User: A tryptophan sits in a loop at the binding site of this target, the tail terminator. What does that site want from a helical minibinder?

Target sequence: MTLNKRIIEALESLGLPVVPWMDTQQYERCLIFNYSALPTGHADDTPAFELYLVQVHYICPSGYNSLTERKAVKRALFQAGFSWPEETPANDSAQKNRGNKQHYVFECQWLEGTDDGADEC

Starting binder: SRRRRRLRILMALSGDDEALELFGPRFKNEKERREFRRIQAVVRRLRKAHRAEARREISEARKAGKSRREIMEIAQGLLKELRAAAEAELDS

Co-folded model of the target and the binder:
């Protein structure tokens, strides 16, 4: 299973659009994700583990009570096998202007290893 | 200001230029752009040390038979240390 699919399936139950990239202008409330492999610099031919830094951007209207959904995002990612997400408010209006929307970033990691079998469903 | 710096460190950690174009800081002038590039340079340098340490510690934890969850907690702790080190350097 790809990391894209793992993220989408983890967050699917929240009932929000979950998009892998940046084209989100039409959504009032949504989850947008990206990830990058932390440079592993393979040691030899050792069975690689790869550590991914995952960011989930949560966007919602300024008047929306976002607390329940923000907690649900963290729990859903954790239950899917991601590390416990750290939440950071992204209140800088210097971001590509989203109007008066709320923006939170959830940061967590995904460990992908050759022997854990969890990456093969 | 501290919250803004933390957010910019987080954005510098993403490594995804397209995400930075959409969600990253918008600069009023060249001074602010230079400041962000300074943050990026600090984060990039600290990530190199972080990568080496994370590989070493995660490899040792796997060798010791720790669970995937325990290893993930180690990795998260190291990431928090990276962010704290970046904040400390940029605040000095």
């Amino acid at each position: 299973m790809t990391l894209n699919k793992r993220i989408i399936e983890a967050l699917e139950s929240l009932g929000l659009p979950v998009v892998p990239w940046m084209d989100t202008q039409q959504y009032e409330r949504c989850l947008i994700f990206n990830y990058s492999a932390l440079p592993t610099g393979h040691a030899d031919d050792t069975p690689a583990f790869e550590l991914y830094l995952v960011q989930v951007h949560y966007i919602c209207p300024s008047g929306y009570n976002s607390l329940t959904e923000r907690k649900a995002v963290k729990r859903a990612l954790f239950q899917a096998g991601f590390s416990w997400p750290e939440e950071t408010p992204a209140n800088d209006s210097a971001q590509k202007n989203r109007g008066n929307k709320q923006h939170y970033v959830f940061e967590c990691q995904w460990l992908e290893g050759t022997d854990d079998g969890a990456d093969e469903c | 200001s501290r919250r803004r710096r933390r957010l910019r460190i987080l954005m510098a950690l993403s490594g995804d230029d397209e995400a930075l174009e959409l969600f990253g800081p918008r600069f009023k002038n060249e001074k602010e752009r230079r400041e962000f590039r300074r943050i990026q340079a600090v984060v990039r340098r600290l990530r190199k040390a972080h990568r080496a340490e994370a590989r070493r510690e995660i490899s040792e934890a796997r060798k010791a038979g720790k669970s995937r969850r325990e290893i993930m907690e180690i990795a998260q702790g190291l990431l928090k240390e990276l962010r704290a080190a970046a904040e400390a350097e940029l605040d000095s």

Advisor: Each round shows something of that by comparing a variant with the incumbent, the best design so far. All structures and outcomes here are computed predictions, not measurements.

User: What verdict would you give L10F with F23L for binding the target?

Advisor: Neutral; predicted binding is flat, so the starting design stays. In binder helix 1, Phe10 keeps the backbone hydrogen bond to target Gln55 but loses leucine's packing on Thr88 and Val105. In helix 2, Leu23 still meets target Ile32 and His57, trading Arg98 for Trp21 and Gln95. Both positions remain hydrophobic, which may explain the tolerance.

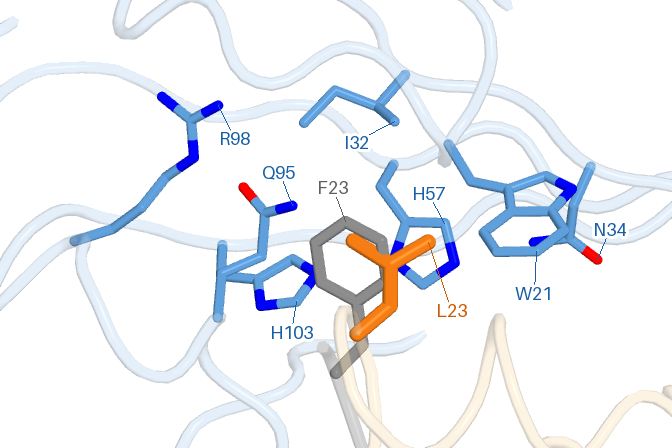
Binder F23L, with the old side chain gray and the new one orange, beside target Trp21, Ile32, His57, Gln95 and Arg98 in blue. Each close-up shows one of several predicted models, with close polar atoms joined by dashes; only those that persist from model to model count as bonds in the text.

User: True or false: L10Q with A19F would cost the binder some binding.

Advisor: True, binding is predicted to fall. Binder Gln10 hydrogen-bonds to target Glu107 but gives up Thr88 and Val105, which may prefer a nonpolar partner. Phe19 in helix 2 settles against target Asn34, while binder Phe23 loses target Ile32 and His57. Either substitution could be responsible.

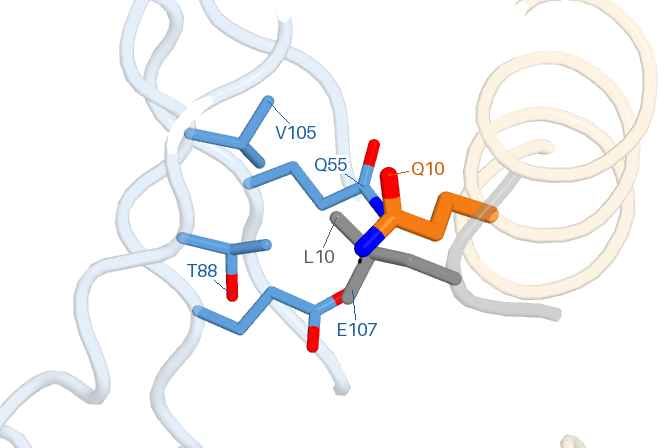
Binder L10Q beside target Gln55, Thr88, Val105 and Glu107.

User: If L22E and R55Y went in, would the complex be more or less stable?

Advisor: More stable in the model, making this the new incumbent. Glu22 in helix 2 keeps leucine's contact with target Met22, adding a hydrogen bond to the Asp23 backbone and a salt bridge with Arg98. Tyr55 in helix 3 loses arginine's hydrogen bond to the target's Thr40 backbone but reaches Phe49. Charge pairing and aromatic packing may both contribute.

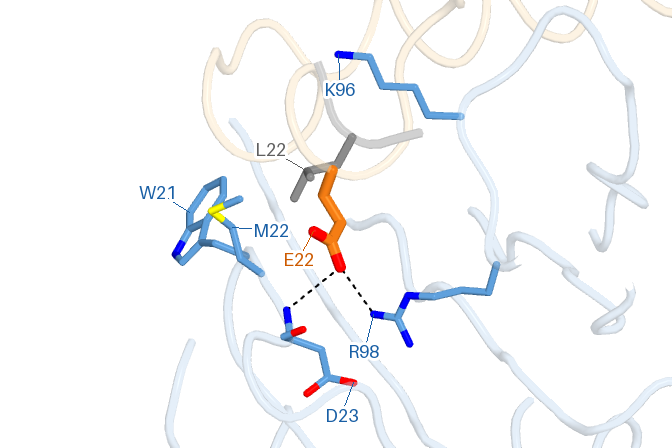
Binder L22E beside target Met22, Asp23 and Arg98.

User: How would you judge R8I with L20F?

Advisor: Strongly unfavourable; predicted binding drops sharply. In the incumbent, binder Arg8 only grazes target Ala94 and Gln95, as binder Leu20 does target Lys96. The variant cannot be placed reliably on the target, so contacts do not explain the loss.

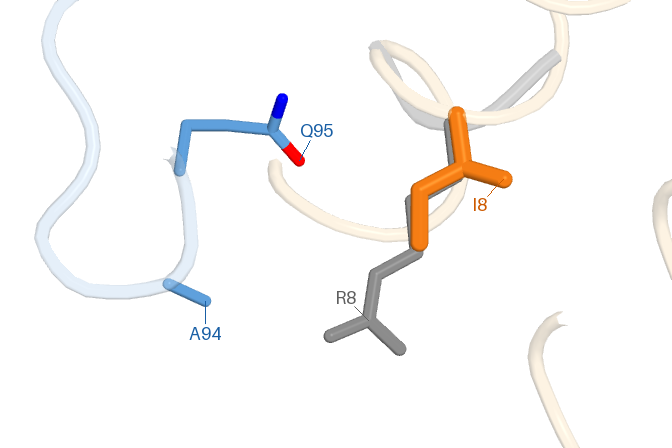
Binder R8I, overlaid on the incumbent's pose, near target Ala94 and Gln95.

User: True or false: D16T with S59R would weaken binding.

Advisor: False; it gains predicted binding and becomes the incumbent. Thr16, in a binder loop, rests on target Trp21 as aspartate does, and Arg59 in helix 3, like serine, hardly reaches target Phe49. Elsewhere, binder Arg51 gains target Leu38 and a hydrogen bond to the Pro39 backbone, and binder Tyr55 bonds to target Glu50. Helix 3 may sit better, though neither substitution can be credited alone.

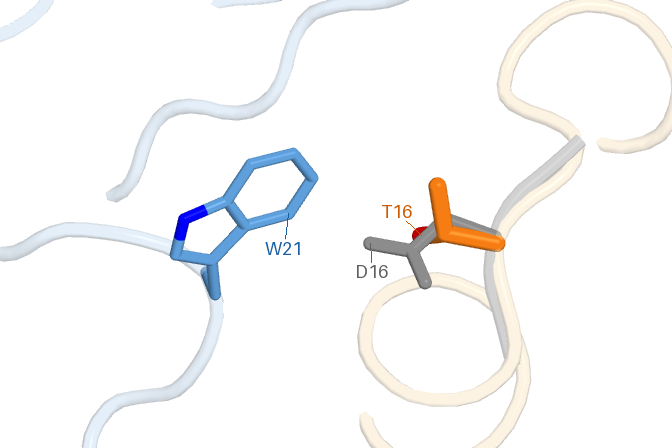
Binder D16T beside target Trp21.

User: Would L20P with R51A make the complex more or less stable?

Advisor: Less stable, by prediction. Binder Arg51 lies along target Leu38, Pro39 and Thr40, hydrogen-bonding to that loop's backbone; alanine retains only the packing on Pro39. Binder Pro20 gains target Trp21 and Met22, but proline may strain helix 2, so both changes are suspects.

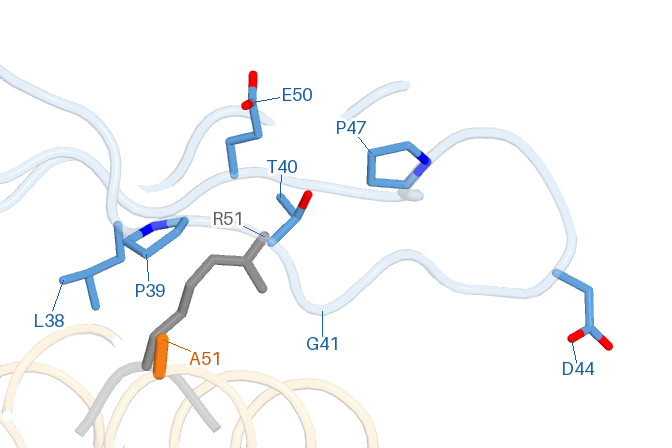
Binder R51A beside target Leu38, Pro39 and Thr40.

User: What is your verdict on L10A with F23L?

Advisor: Unfavourable; modelled binding goes far down. Binder Ala10 loses the packing on target Thr88 and Val105 and the backbone bond to Gln55. Binder Leu23 holds target Ile32 and His57 but not His103. Since F23L is tolerated alongside L10F in the starting design, shrinking both side chains may remove too much hydrophobic surface.

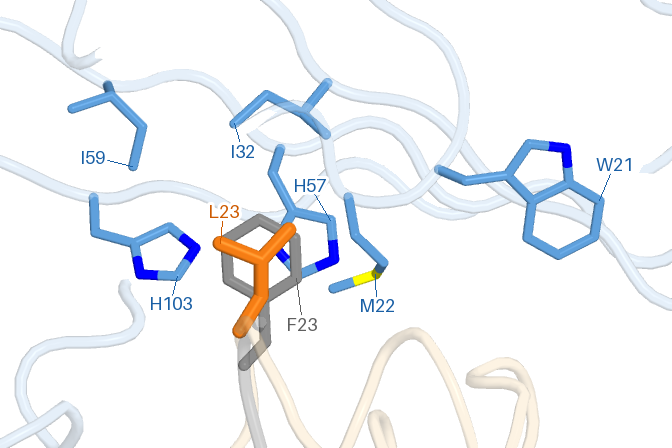
Binder F23L beside target Ile32, His57 and His103.

User: True or false: S14D with K80R would cost some binding.

Advisor: True, a loss is predicted. Asp14 in helix 1 presses against target Gln55, which serine only skims, and Arg80 in helix 4 turns a marginal contact with target Glu86 into a salt bridge. However, binder Arg51 and Tyr55 lose hydrogen bonds to the target, which may outweigh those gains.

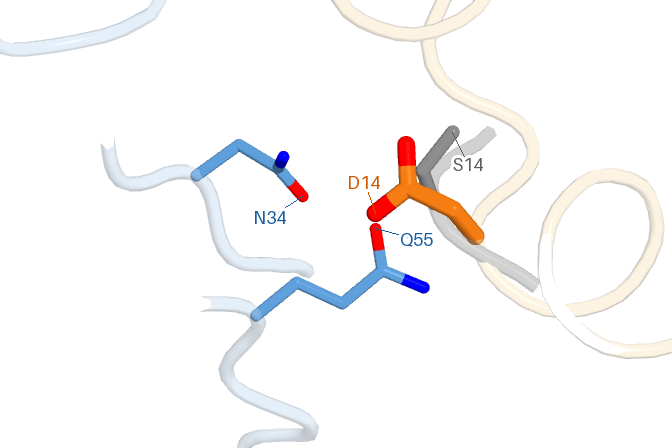
Binder S14D beside target Asn34 and Gln55.

User: With M11G and E18N, is the complex more or less stable?

Advisor: Much less stable in the prediction. Binder Met11 lightly brushes target His57 and Gln95; glycine makes no lasting contact and may loosen helix 1. In helix 2, Glu18 touches target Trp21 and Met22, whereas the shorter Asn18 keeps only Met22. This round cannot separate the two effects.

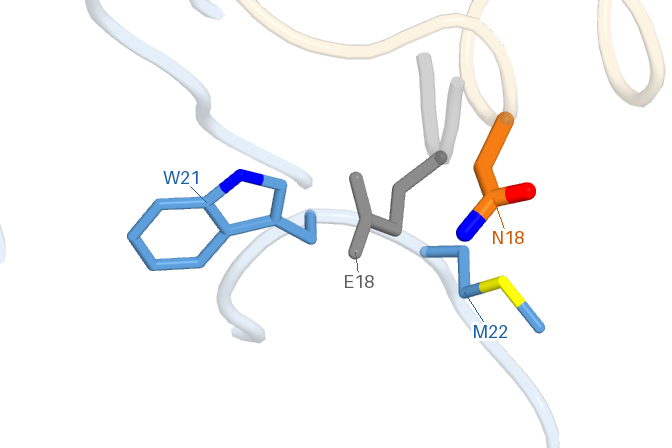
Binder E18N beside target Trp21 and Met22.

User: How do you rate L10A with M72L?

Advisor: Unfavourable; computed binding goes down. Binder Ala10 keeps its backbone bond to target Gln55 here, but again misses Thr88 and Val105. In helix 4, Leu72 retains target Ser83, Gln109 and Leu111 but loses Trp110, perhaps because it lacks methionine's flexible reach.

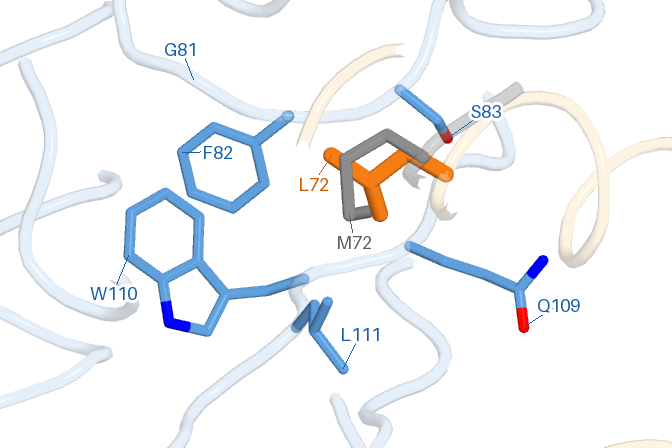
Binder M72L beside target Ser83, Gln109, Trp110 and Leu111.

User: True or false: R4N with Y55I would reduce binding.

Advisor: True, according to the model. Asn4 in helix 1 lacks the charge for arginine's salt bridge with target Asp92. Binder Tyr55 lies against target Pro47, Phe49, Glu50 and Leu51, hydrogen-bonding to Glu50 and the Leu51 backbone. Isoleucine, with neither ring nor hydroxyl, meets only target Thr40. Both losses plausibly matter.

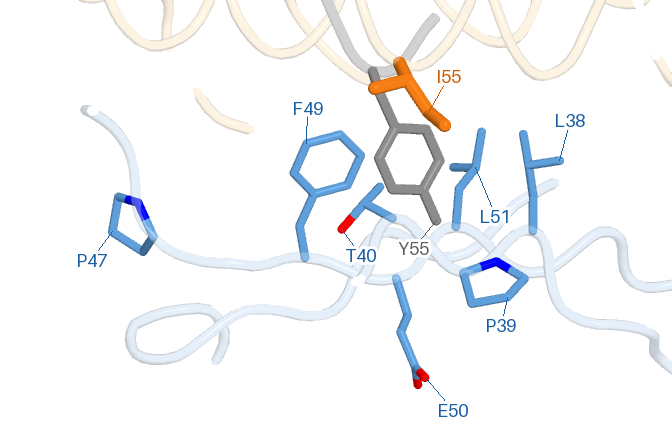
Binder Y55I beside target Thr40, Pro47, Phe49, Glu50 and Leu51.

User: Would R47Q with I58P leave the complex more or less stable?

Advisor: Far less stable, as modelled. Both sit in binder helix 3. Arg47 rests on target Leu38 and Pro39, while glutamine finds no consistent partner. Binder Ile58 covers a hydrophobic patch of target Phe49, Leu51 and Leu111; proline keeps only Phe49 and may also kink the helix.

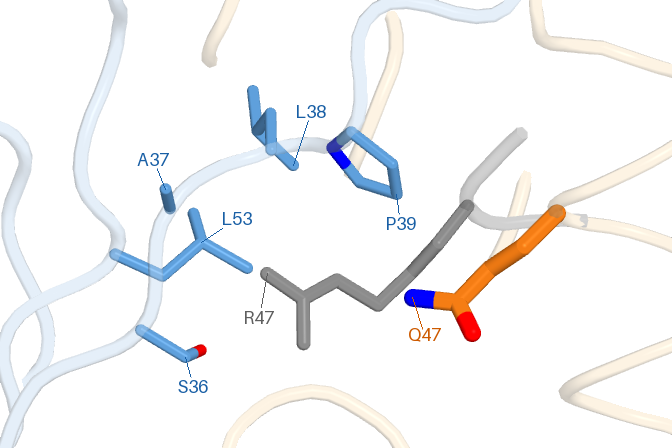
Binder R47Q beside target Leu38 and Pro39.

User: What verdict does A54L with A75Q get?

Advisor: Unfavourable; expected binding declines. Leu54 in helix 3 makes no stable target contact despite its added bulk. In helix 4, Ala75 fits against target Leu51 with a backbone bond to Gln109; glutamine still engages both and adds Leu38. Binder Leu10, meanwhile, loses its bond to target Gln55. The larger side chains may shift the fit, but local contacts do not explain the decline.

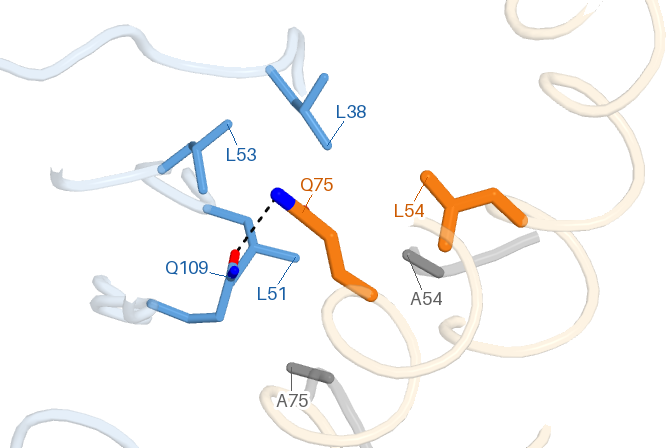
Binder A75Q and A54L near target Leu38, Leu51, Leu53 and Gln109.

User: True or false: E18D with I58S would cost binding.

Advisor: True, and the predicted loss is large. Binder Asp18 preserves the contacts with target Trp21 and Met22. Small, polar Ser58 on the binder scarcely reaches target Phe49 and Leu51 and loses Leu111. Uncovering that patch would fit the I58P result too, though neither substitution appears alone.

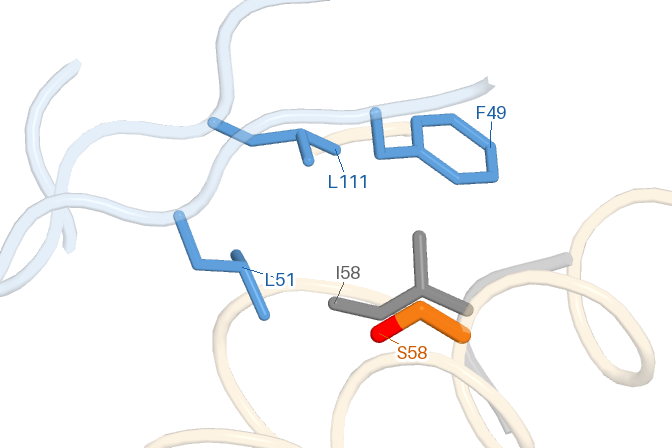
Binder I58S beside target Phe49, Leu51 and Leu111.

User: If E18N and K80R went in together, would stability rise or fall?

Advisor: The modelled complex is about equally stable, so the incumbent stays. Binder Asn18 keeps target Trp21 but not Met22, and binder Arg80 again pairs with target Glu86. Tolerance of this pair shifts suspicion toward their earlier partners, M11G and S14D, without proving either responsible.

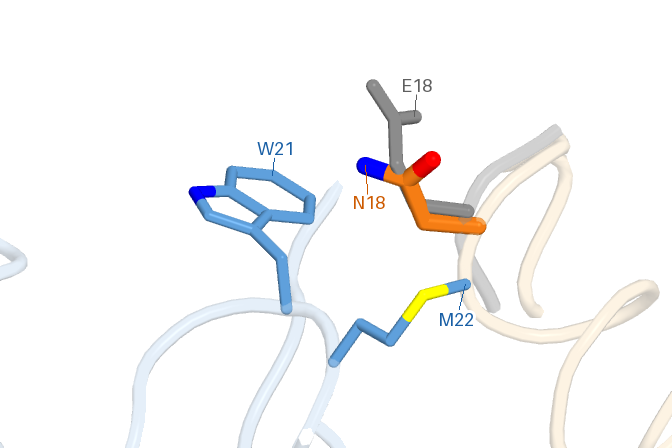
Binder E18N near target Trp21 and Met22.

User: What is the verdict on R8M with K80V?

Advisor: Unfavourable; predicted binding goes down. Binder Met8 loses arginine's faint contact with target Ala94 and Gln95, while binder Val80, like lysine, hardly meets target Glu86. Binder Tyr55 also loses its hold on target Glu50. Removing positive charge near acidic target residues might hurt, but direct contacts explain little.

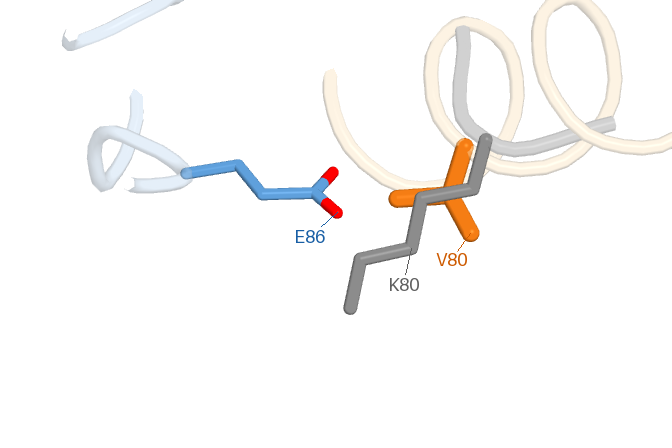
Binder K80V beside target Glu86.

User: Which design comes out best overall?

Advisor: The incumbent carrying D16T, L22E, R55Y and S59R, which has a confidently modelled interface and is predicted to bind far better than the start.

Final binder: SRRRRRLRILMALSGTDEALEEFGPRFKNEKERREFRRIQAVVRRLRKAHRAEAYREIREARKAGKSRREIMEIAQGLLKELRAAAEAELDS

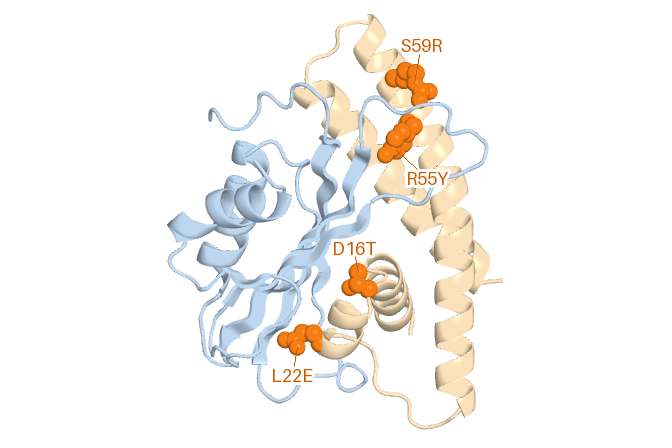
The whole final complex, with the target pale blue, the binder pale orange and the substituted side chains as orange spheres.

User: So what does this target want from a binder?

Advisor: The predictions favour hydrophobic anchors with polar contacts around them, though paired substitutions leave individual roles inferred. Binder position 58 suits isoleucine against target Phe49, Leu51 and Leu111. Binder positions 10 and 23 suit large nonpolar side chains, facing target Thr88 and Val105, and Ile32 and His57, respectively. Binder Met72 supplies the reach to target Trp110.

Around these, they favour tyrosine at binder position 55 to pack and hydrogen-bond at target Glu50, arginines at binder 47 and 51 along target Leu38 and Pro39, and binder Arg4 opposite target Asp92. Binder Thr16 and Glu22 suit the target loop bearing Trp21 and Met22.

They disfavour shrinking the anchors, putting proline or glycine into the binder's helices, enlarging its Ala54 and Ala75 together, and possibly making its Arg8 hydrophobic. An added salt bridge does not guarantee better predicted binding, especially when contacts elsewhere slip.